# A minibinder at a tyrosine-bearing loop

Let us begin with a tyrosine. It sits on a loop beside a proline, offering a ring to lean on and a hydroxyl for hydrogen bonding. It belongs to our target, an S-adenosyl-L-methionine hydroxide adenosyltransferase C-terminal domain-containing protein from Schaedlerella.

The target sequence: MVRHAVYQAEVREGYAKGVIESHDPYGTAETNILNQEFAVTGFQYGDPLDITIRRDGEEIFHEKTVYAKTFGDVAVGETLVFQDLASYISFGINEGSFFKKYGLEDGRVYDIEMTRPPHH

The starting minibinder, 69 residues long: MFEEASPLYFAFMRLIQYVRSRASEEDKKTLDKLWWKGVSLLQAYAPDGDQETLNAYFEVVDEVLSHAN

The predicted pose of the binder on its target:
């Protein structure tokens, strides 16, 4: 596993910024944002988060995504953001591949931002 | 019980991938369903260490093992 010391997560109340660095065999995307650091955002399970993902500055994903505890807390085929069991905030699809669905590529690093939706 | 769940997660991933690599295409579909179920159980187990949740996880592990040659 390559260390990613070049990329620093930025986490504060209502906001998290980091990168997607890797994925597991099922296509779940892993960020460099530690579960422990994410707590300062104040996001709660069930909150929709406004998620933007960029490749080389270009927006490739901009959707509301629920912050959930488990894959099973969302419907089959639905996207979630969650605390993975390897200590990092991750993006997945219940019974699906996040990487495949959104055309992410191995060996690339993607910028990610998470905020509260514009209203409530 | 994150400290307990994390090693189980990595072990489960290795087990699923091993069994899946030797499985028929039909059994791969079943194994993928078992992956999602097992990971969801470990995710539910991690915050509070509920024993019934862990027991259900090991039932999934047993079912995965039943597909091993």
């Amino acid at each position: 596993m390559v260390r990613h010391a070049v990329y620093q997560a930025e986490v504060r109340e209502g906001y998290a910024k980091g990168v997607i660095e890797s994925h597991d065999p099922y296509g779940t995307a892993e960020t460099n944002i530690l579960n422990q650091e994410f707590a300062v955002t104040g996001f709660q399970y069930g909150d929709p988060l406004d998620i933007t993902i960029r490749r080389d500055g270009e927006e490739i994903f901009h959707e509301k995504t629920v912050y959930a505890k488990t894959f099973g807390d969302v419907a089959v085929g639905e996207t979630l953001v969650f605390q993975d069991l390897a200590s990092y905030i991750s993006f997945g699809i219940n019974e699906g591949s996040f990487f495949k669905k959104y055309g992410l590529e191995d060996g690339r690093v993607y910028d990610i931002e998470m905020t509260r939706p514009p209203h409530h | 019980m994150f400290e307990e769940a994390s090693p189980l997660y990595f072990a489960f991933m290795r087990l699923i991938q091993y069994v899946r690599s030797r499985a028929s295409e039909e059994d791969k579909k079943t194994l993928d369903k078992l992956w999602w179920k097992g990971v969801s159980l470990l995710q539910a187990y991690a915050p509070d260490g509920d024993q019934e949740t862990l027991n259900a996880y090991f039932e999934v592990v047993d079912e995965v093992l039943s597909h091993a040659n």

Nobody measured binding here; every structure and outcome came from a prediction model.

The binder's first helix lay against target Pro25, Tyr26 and the stretch from Leu85 to Ser87. Its second helix also met Tyr26, along with target Thr70 to Gly72, Glu95 and Gly96. Each mutant was built on the best design so far and compared with it, and its mutations were kept only if it ranked better.

## 1. M13Y and L31F

The first mutant, M13Y with L31F, ranked worse than the start. In the first helix, Tyr13 rested on target Pro25 as methionine had, while position 31 in the second still only grazed target Tyr26. The rings found no new partners, but the contacts did not explain the decline.

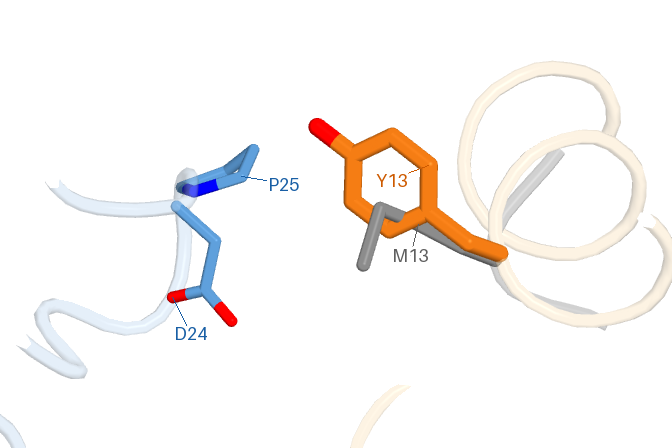
Here is M13Y beside target Asp24 and Pro25, with the old side chain gray, the new one orange and target residues blue. Here and below, any dashes link polar atoms that lie close in one sampled model; some don't hold up in repeat predictions, and the text doesn't count them.

## 2. F2L and Q17A

F2L with Q17A was expected to give a weaker binder. Both first-helix side chains shrank: position 2 let go of target Leu85 and Ser87, and position 17 of Pro25. Binder Leu42 picked up target Leu85, apparently without making up the difference.

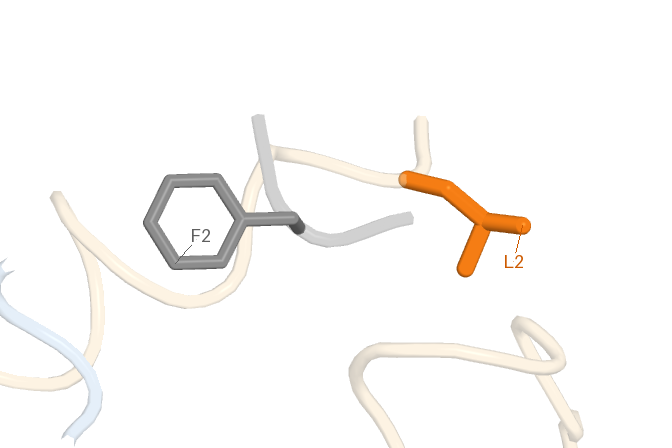
F2L appears with the old binder laid onto the new pose and no target residue near enough to draw.

## 3. F2W and F10V

Combining F2W and F10V also ranked worse. Binder Trp2 kept target Leu85 and traded Ser87 for Gln83, but Val10 fell short of target Ala86, which phenylalanine had covered. That lost packing may have been the cost.

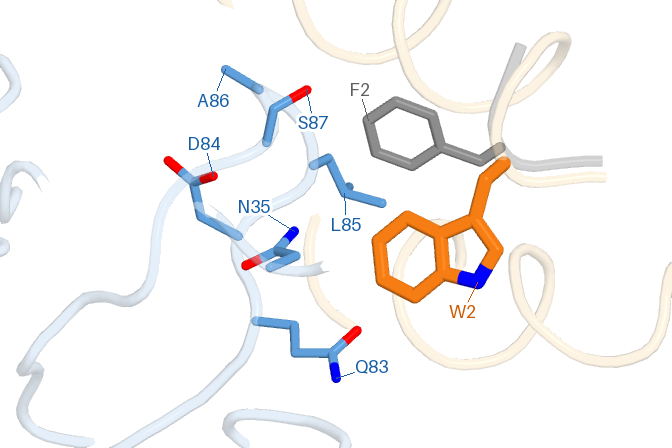
F2W is shown with target Asn35 and Gln83 through Ser87.

## 4. S40T and P47E

With S40T and P47E, the mutant ranked better and became the best design so far. In the second helix, Pro47 had only brushed target Lys69; glutamate lay against Lys69 and Tyr45 and hydrogen-bonded to the latter. Meanwhile, Thr40 lost serine's bond to the target Gly72 backbone, and binder Phe2 left Leu85 and Ser87. A longer, acidic side chain near a lysine plausibly outweighed those losses, though neither mutation was tested alone.

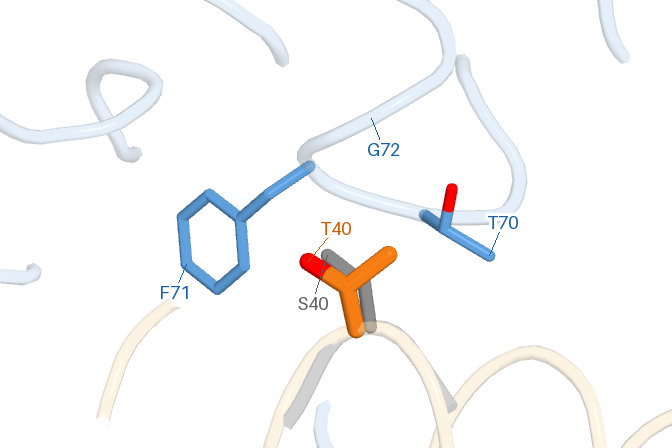
Here S40T sits near target Thr70, Phe71 and Gly72.

## 5. F10Y and A46W

F10Y plus A46W ranked far worse than the best design so far. Tyr10 stayed on target Ala86, and Trp46 reached target Gln83 and Leu85, while binder Gln43 lost its contact with that leucine. Perhaps the bulky indole crowded its neighbour one helical turn away.

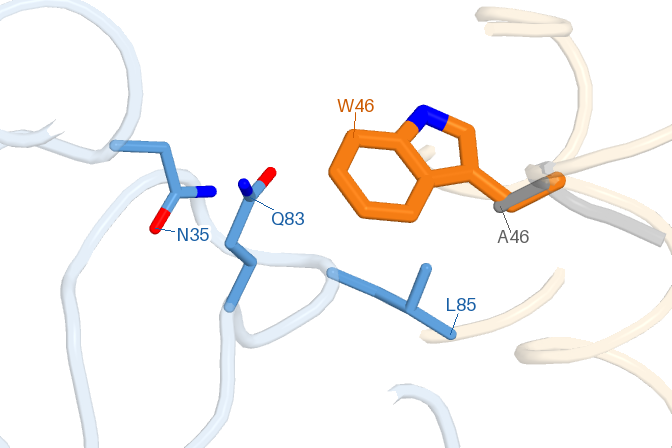
A46W is drawn with target Asn35, Gln83 and Leu85.

## 6. W35R and Q43L

A far weaker binder was expected from W35R and Q43L. Binder Trp35 had leaned on target Tyr26, and Gln43 had nestled among target Thr70, Phe71 and Leu85, hydrogen-bonding to the Phe71 backbone. Leucine's side chain cannot make that bond, and arginine replaced a ring with a charge. The mutant could not be placed reliably, so either might have been responsible.

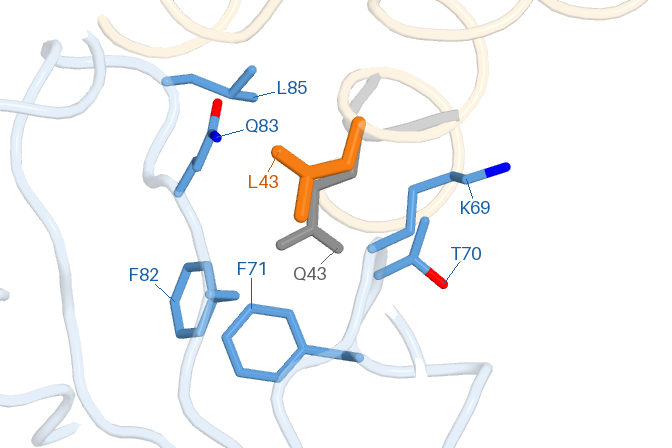
Q43L is laid onto the earlier design's pose, near target Thr70, Phe71 and Leu85.

## 7. Y9R and W36N

The Y9R and W36N mutant ranked far worse, and its position on the target was uncertain. Binder Tyr9 had covered target Leu85, while Trp36 had spanned Tyr26, Phe71, Glu95 and Gly96. Polar replacements probably could not supply that broad aromatic surface.

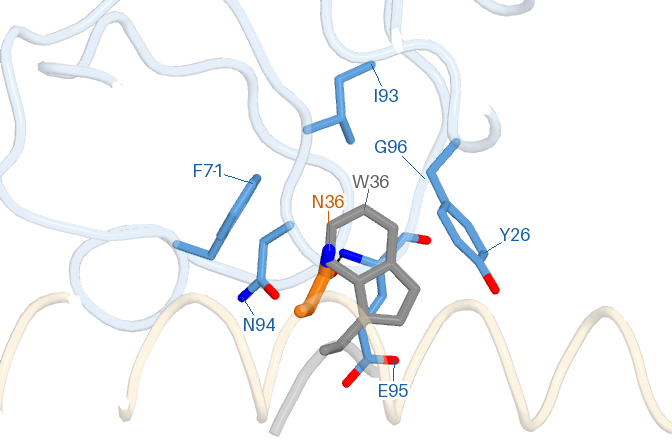
W36N appears among target Tyr26, Phe71 and Ile93 through Gly96.

## 8. T40D and Q43D

T40D with Q43D was expected to be a much weaker binder. No dependable arrangement emerged. Both positions had faced target Thr70 and Phe71, with Thr40 only skimming them. Two carboxylates may have been costly to bury there, and aspartate lacks glutamine's reach and hydrogen-bond donor.

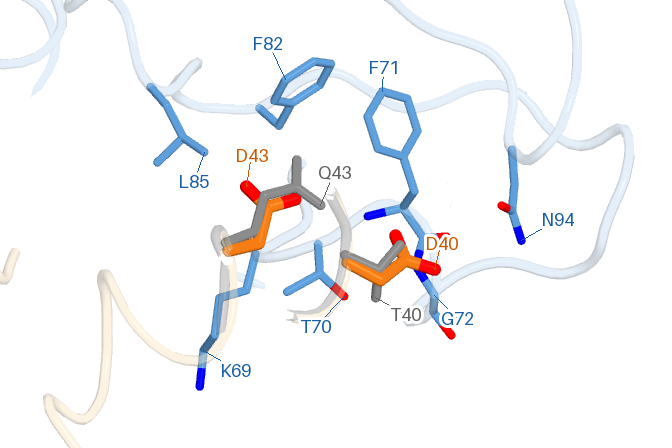
Q43D and T40D are overlaid on the earlier design's pose, beside target Thr70, Phe71, Gly72 and Leu85.

## 9. L31Q and Q43H

Next came L31Q and Q43H, which ranked far worse. Position 31 remained at the fringe of target Tyr26. His43 touched target Thr70, Phe82, Asp84 and Leu85, but gave up Phe71 and its backbone bond. Binder Glu47 also lost its partners while Phe2 regained its own, suggesting a shift at the second helix's expense.

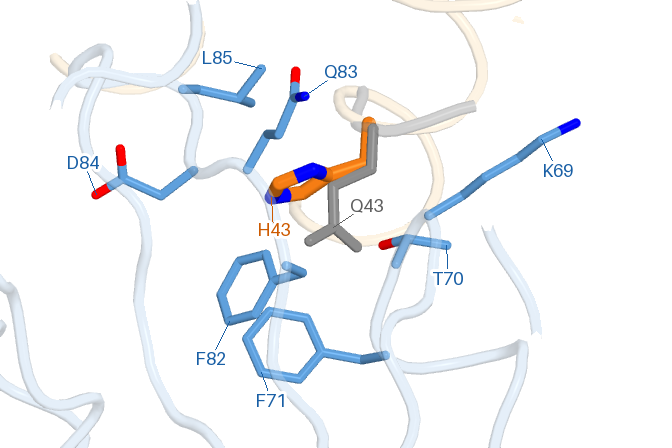
Q43H is shown with target Thr70, Phe71 and Phe82 through Leu85.

## 10. Q43M and E47Q

The mutant carrying Q43M and E47Q ranked far worse as well. Notice how much survived: Gln47 kept glutamate's contacts, Met43 kept glutamine's packing and added target Phe82, and binder Phe2 returned to the target. Missing were the bond to the target Phe71 backbone and the negative charge beside Lys69, and either could have mattered.

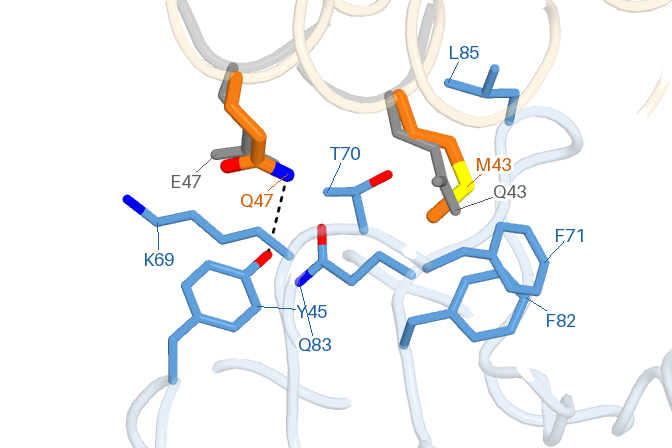
Here are Q43M and E47Q with target Tyr45, Lys69, Phe71 and Phe82.

## 11. Q43H and A44V

Q43H, now paired with A44V, was again expected to give a far weaker binder. Val44 lost a faint touch on target Thr70, and binder Glu47 no longer lay against target Tyr45, although Phe2 recovered its contacts. Histidine once more abandoned target Phe71, making that shared loss a likely cause.

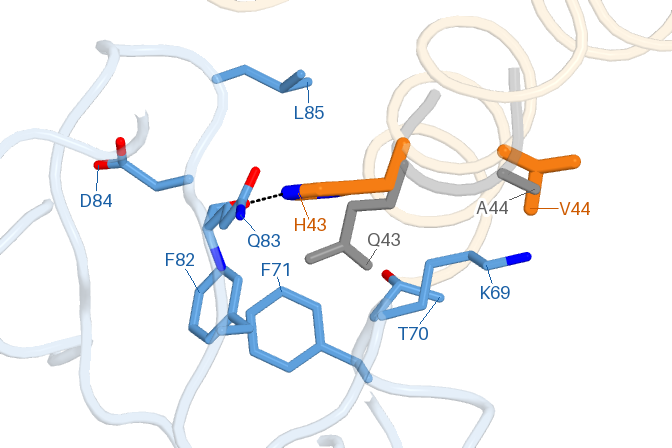
Q43H and A44V appear beside target Thr70, Phe71, Phe82 and Leu85.

## 12. Y9F and K33F

Y9F with K33F ranked far worse, leaving no trustworthy picture of the complex. Position 9, which had rested on target Leu85, lost only a hydroxyl. Binder Lys33 had formed a salt bridge with target Glu95 at the start, but had no stable partner in the best design so far. The contacts did not account for so large a drop.

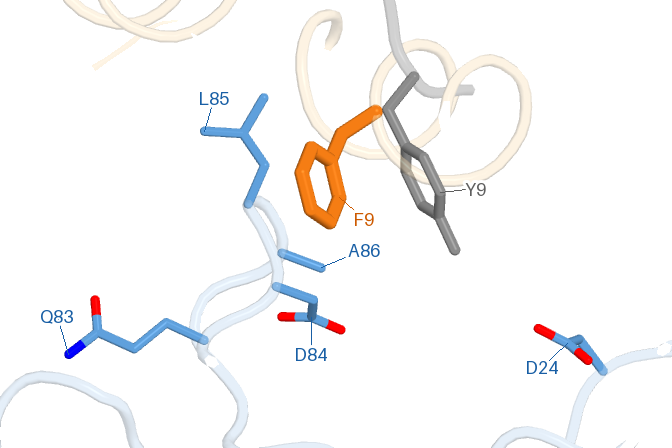
Y9F is drawn near target Asp24 and Gln83 through Ala86.

## 13. D32L and A44M

Together, D32L and A44M were expected to make a much weaker binder. Its placement was unresolved. Binder Asp32 had both touched and hydrogen-bonded to target Tyr26, whereas Ala44 had scarcely reached Thr70. Losing that bond was one plausible cause, and methionine's bulk another.

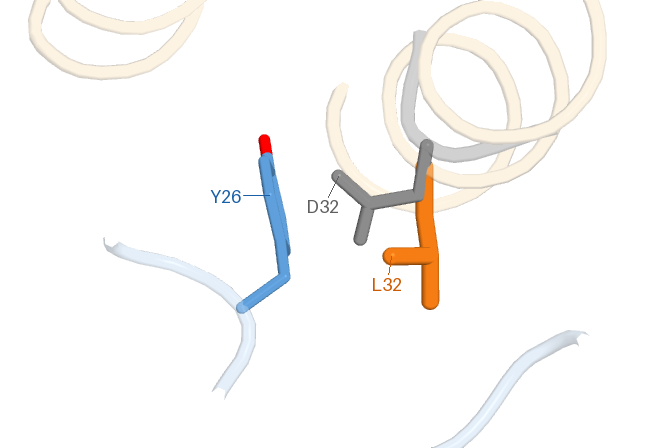
Here is D32L beside target Tyr26.

## 14. F10I and Q17W

The F10I and Q17W mutant ranked worse. Trp17 kept target Pro25 and added Tyr26, but Ile10 lost target Ala86. As with valine earlier, a shorter, branched side chain seemed unable to match phenylalanine's reach.

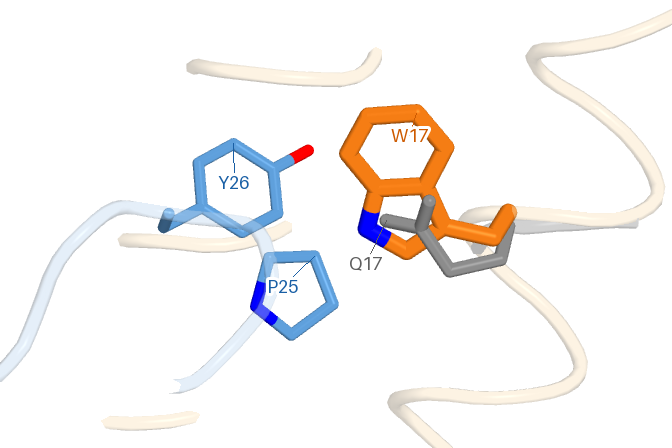
Q17W is shown with target Pro25 and Tyr26.

## 15. S6L and D32S

With S6L and D32S, the design ranked far worse and could not be positioned with confidence. Binder Ser6 had hydrogen-bonded to the target Leu85 backbone, and Asp32 to Tyr26. Leucine has no hydroxyl and serine is shorter than aspartate, so each helix may have lost a polar anchor.

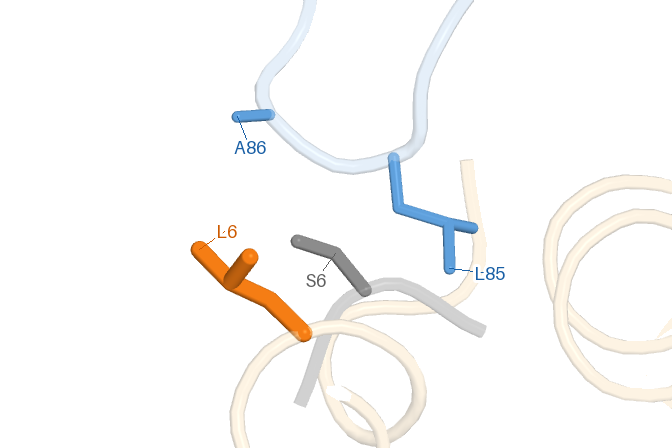
S6L appears next to target Leu85 and Ala86.

## 16. M13V and W35F

A weaker binder was expected from M13V and W35F. Val13 no longer reached target Pro25, and Phe35 met Tyr26 with a smaller ring. Thinner coverage of this loop probably outweighed a new contact between binder Met1 and target Gln83.

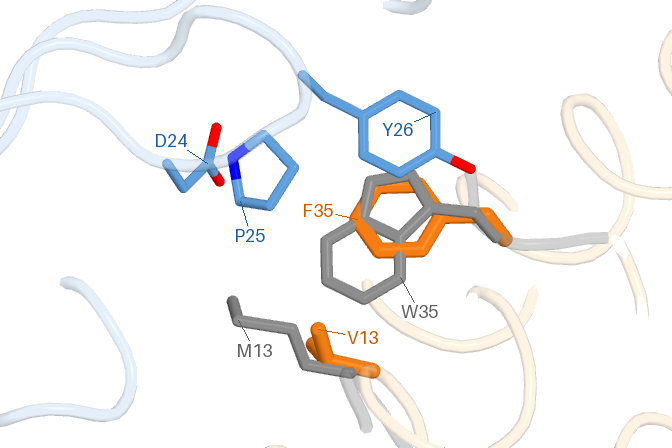
W35F and M13V are drawn with target Asp24, Pro25 and Tyr26.

## 17. W36Y and E47F

W36Y with E47F was expected to be a stronger binder, and both mutations were kept. Tyr36 retained target Tyr26, Phe71 and Glu95, added Asn94, and hydrogen-bonded to the Gly96 backbone. Phe47 lay against target Tyr45 and Lys69 without glutamate's hydrogen bond or charge, suggesting that packing sufficed there. Elsewhere, binder Phe2 settled on target Gln83 and Leu85, and Thr40 bonded to the Gly72 backbone. Neither mutation could be given sole credit.

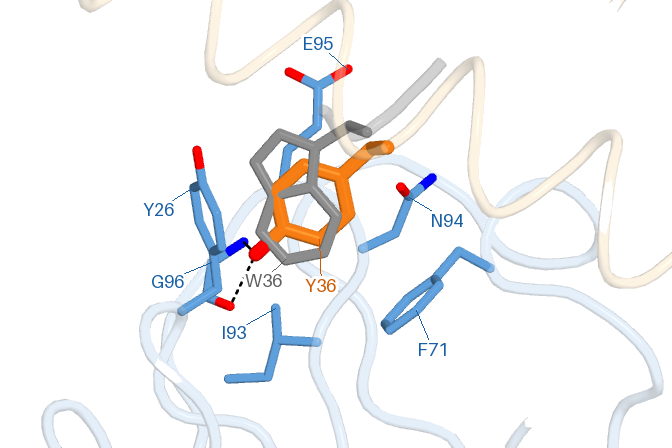
W36Y sits among target Tyr26, Phe71, Asn94, Glu95 and Gly96.

## The design and its target

The best design overall was mutant 17, which carried W36Y, S40T and P47F relative to the start. It ranked far better than the starting design, and its interface was predicted with confidence.

Its sequence: MFEEASPLYFAFMRLIQYVRSRASEEDKKTLDKLWYKGVTLLQAYAFDGDQETLNAYFEVVDEVLSHAN

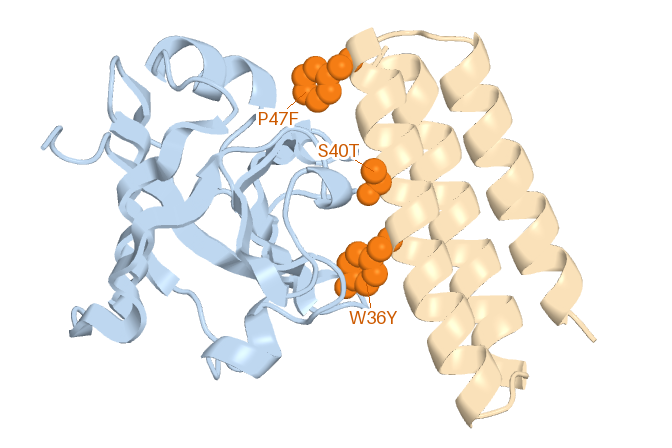
The whole complex has the target in pale blue and the binder in pale orange, with side chains changed from the start as orange spheres.

So what did this target want? Because mutations came in pairs, the lessons for single positions remain inferences. Around target Pro25 and Tyr26, the predictions favored generous packing from binder Met13, Ile16, Gln17 and Trp35, with a hydrogen bond from Asp32. Along target Gln83, Leu85 and Ala86, they favored the rings of binder Phe2, Tyr9 and Phe10. Binder position 47 did well with a side chain large enough to reach target Tyr45 and Lys69, and Lys33 supplied a positive charge for target Glu95.

They also favored side chains that hydrogen-bonded to the target's backbone: binder Ser6 to Leu85, Tyr36 to Gly96, Thr40 to Gly72, and especially Gln43 to Phe71. Every mutant that replaced this glutamine ranked far worse. The changes to avoid, by these predictions, were shortening the first helix's packing residues, swapping interface rings for charged or small polar groups, crowding Gln43, and trading polar anchors for hydrophobic bulk.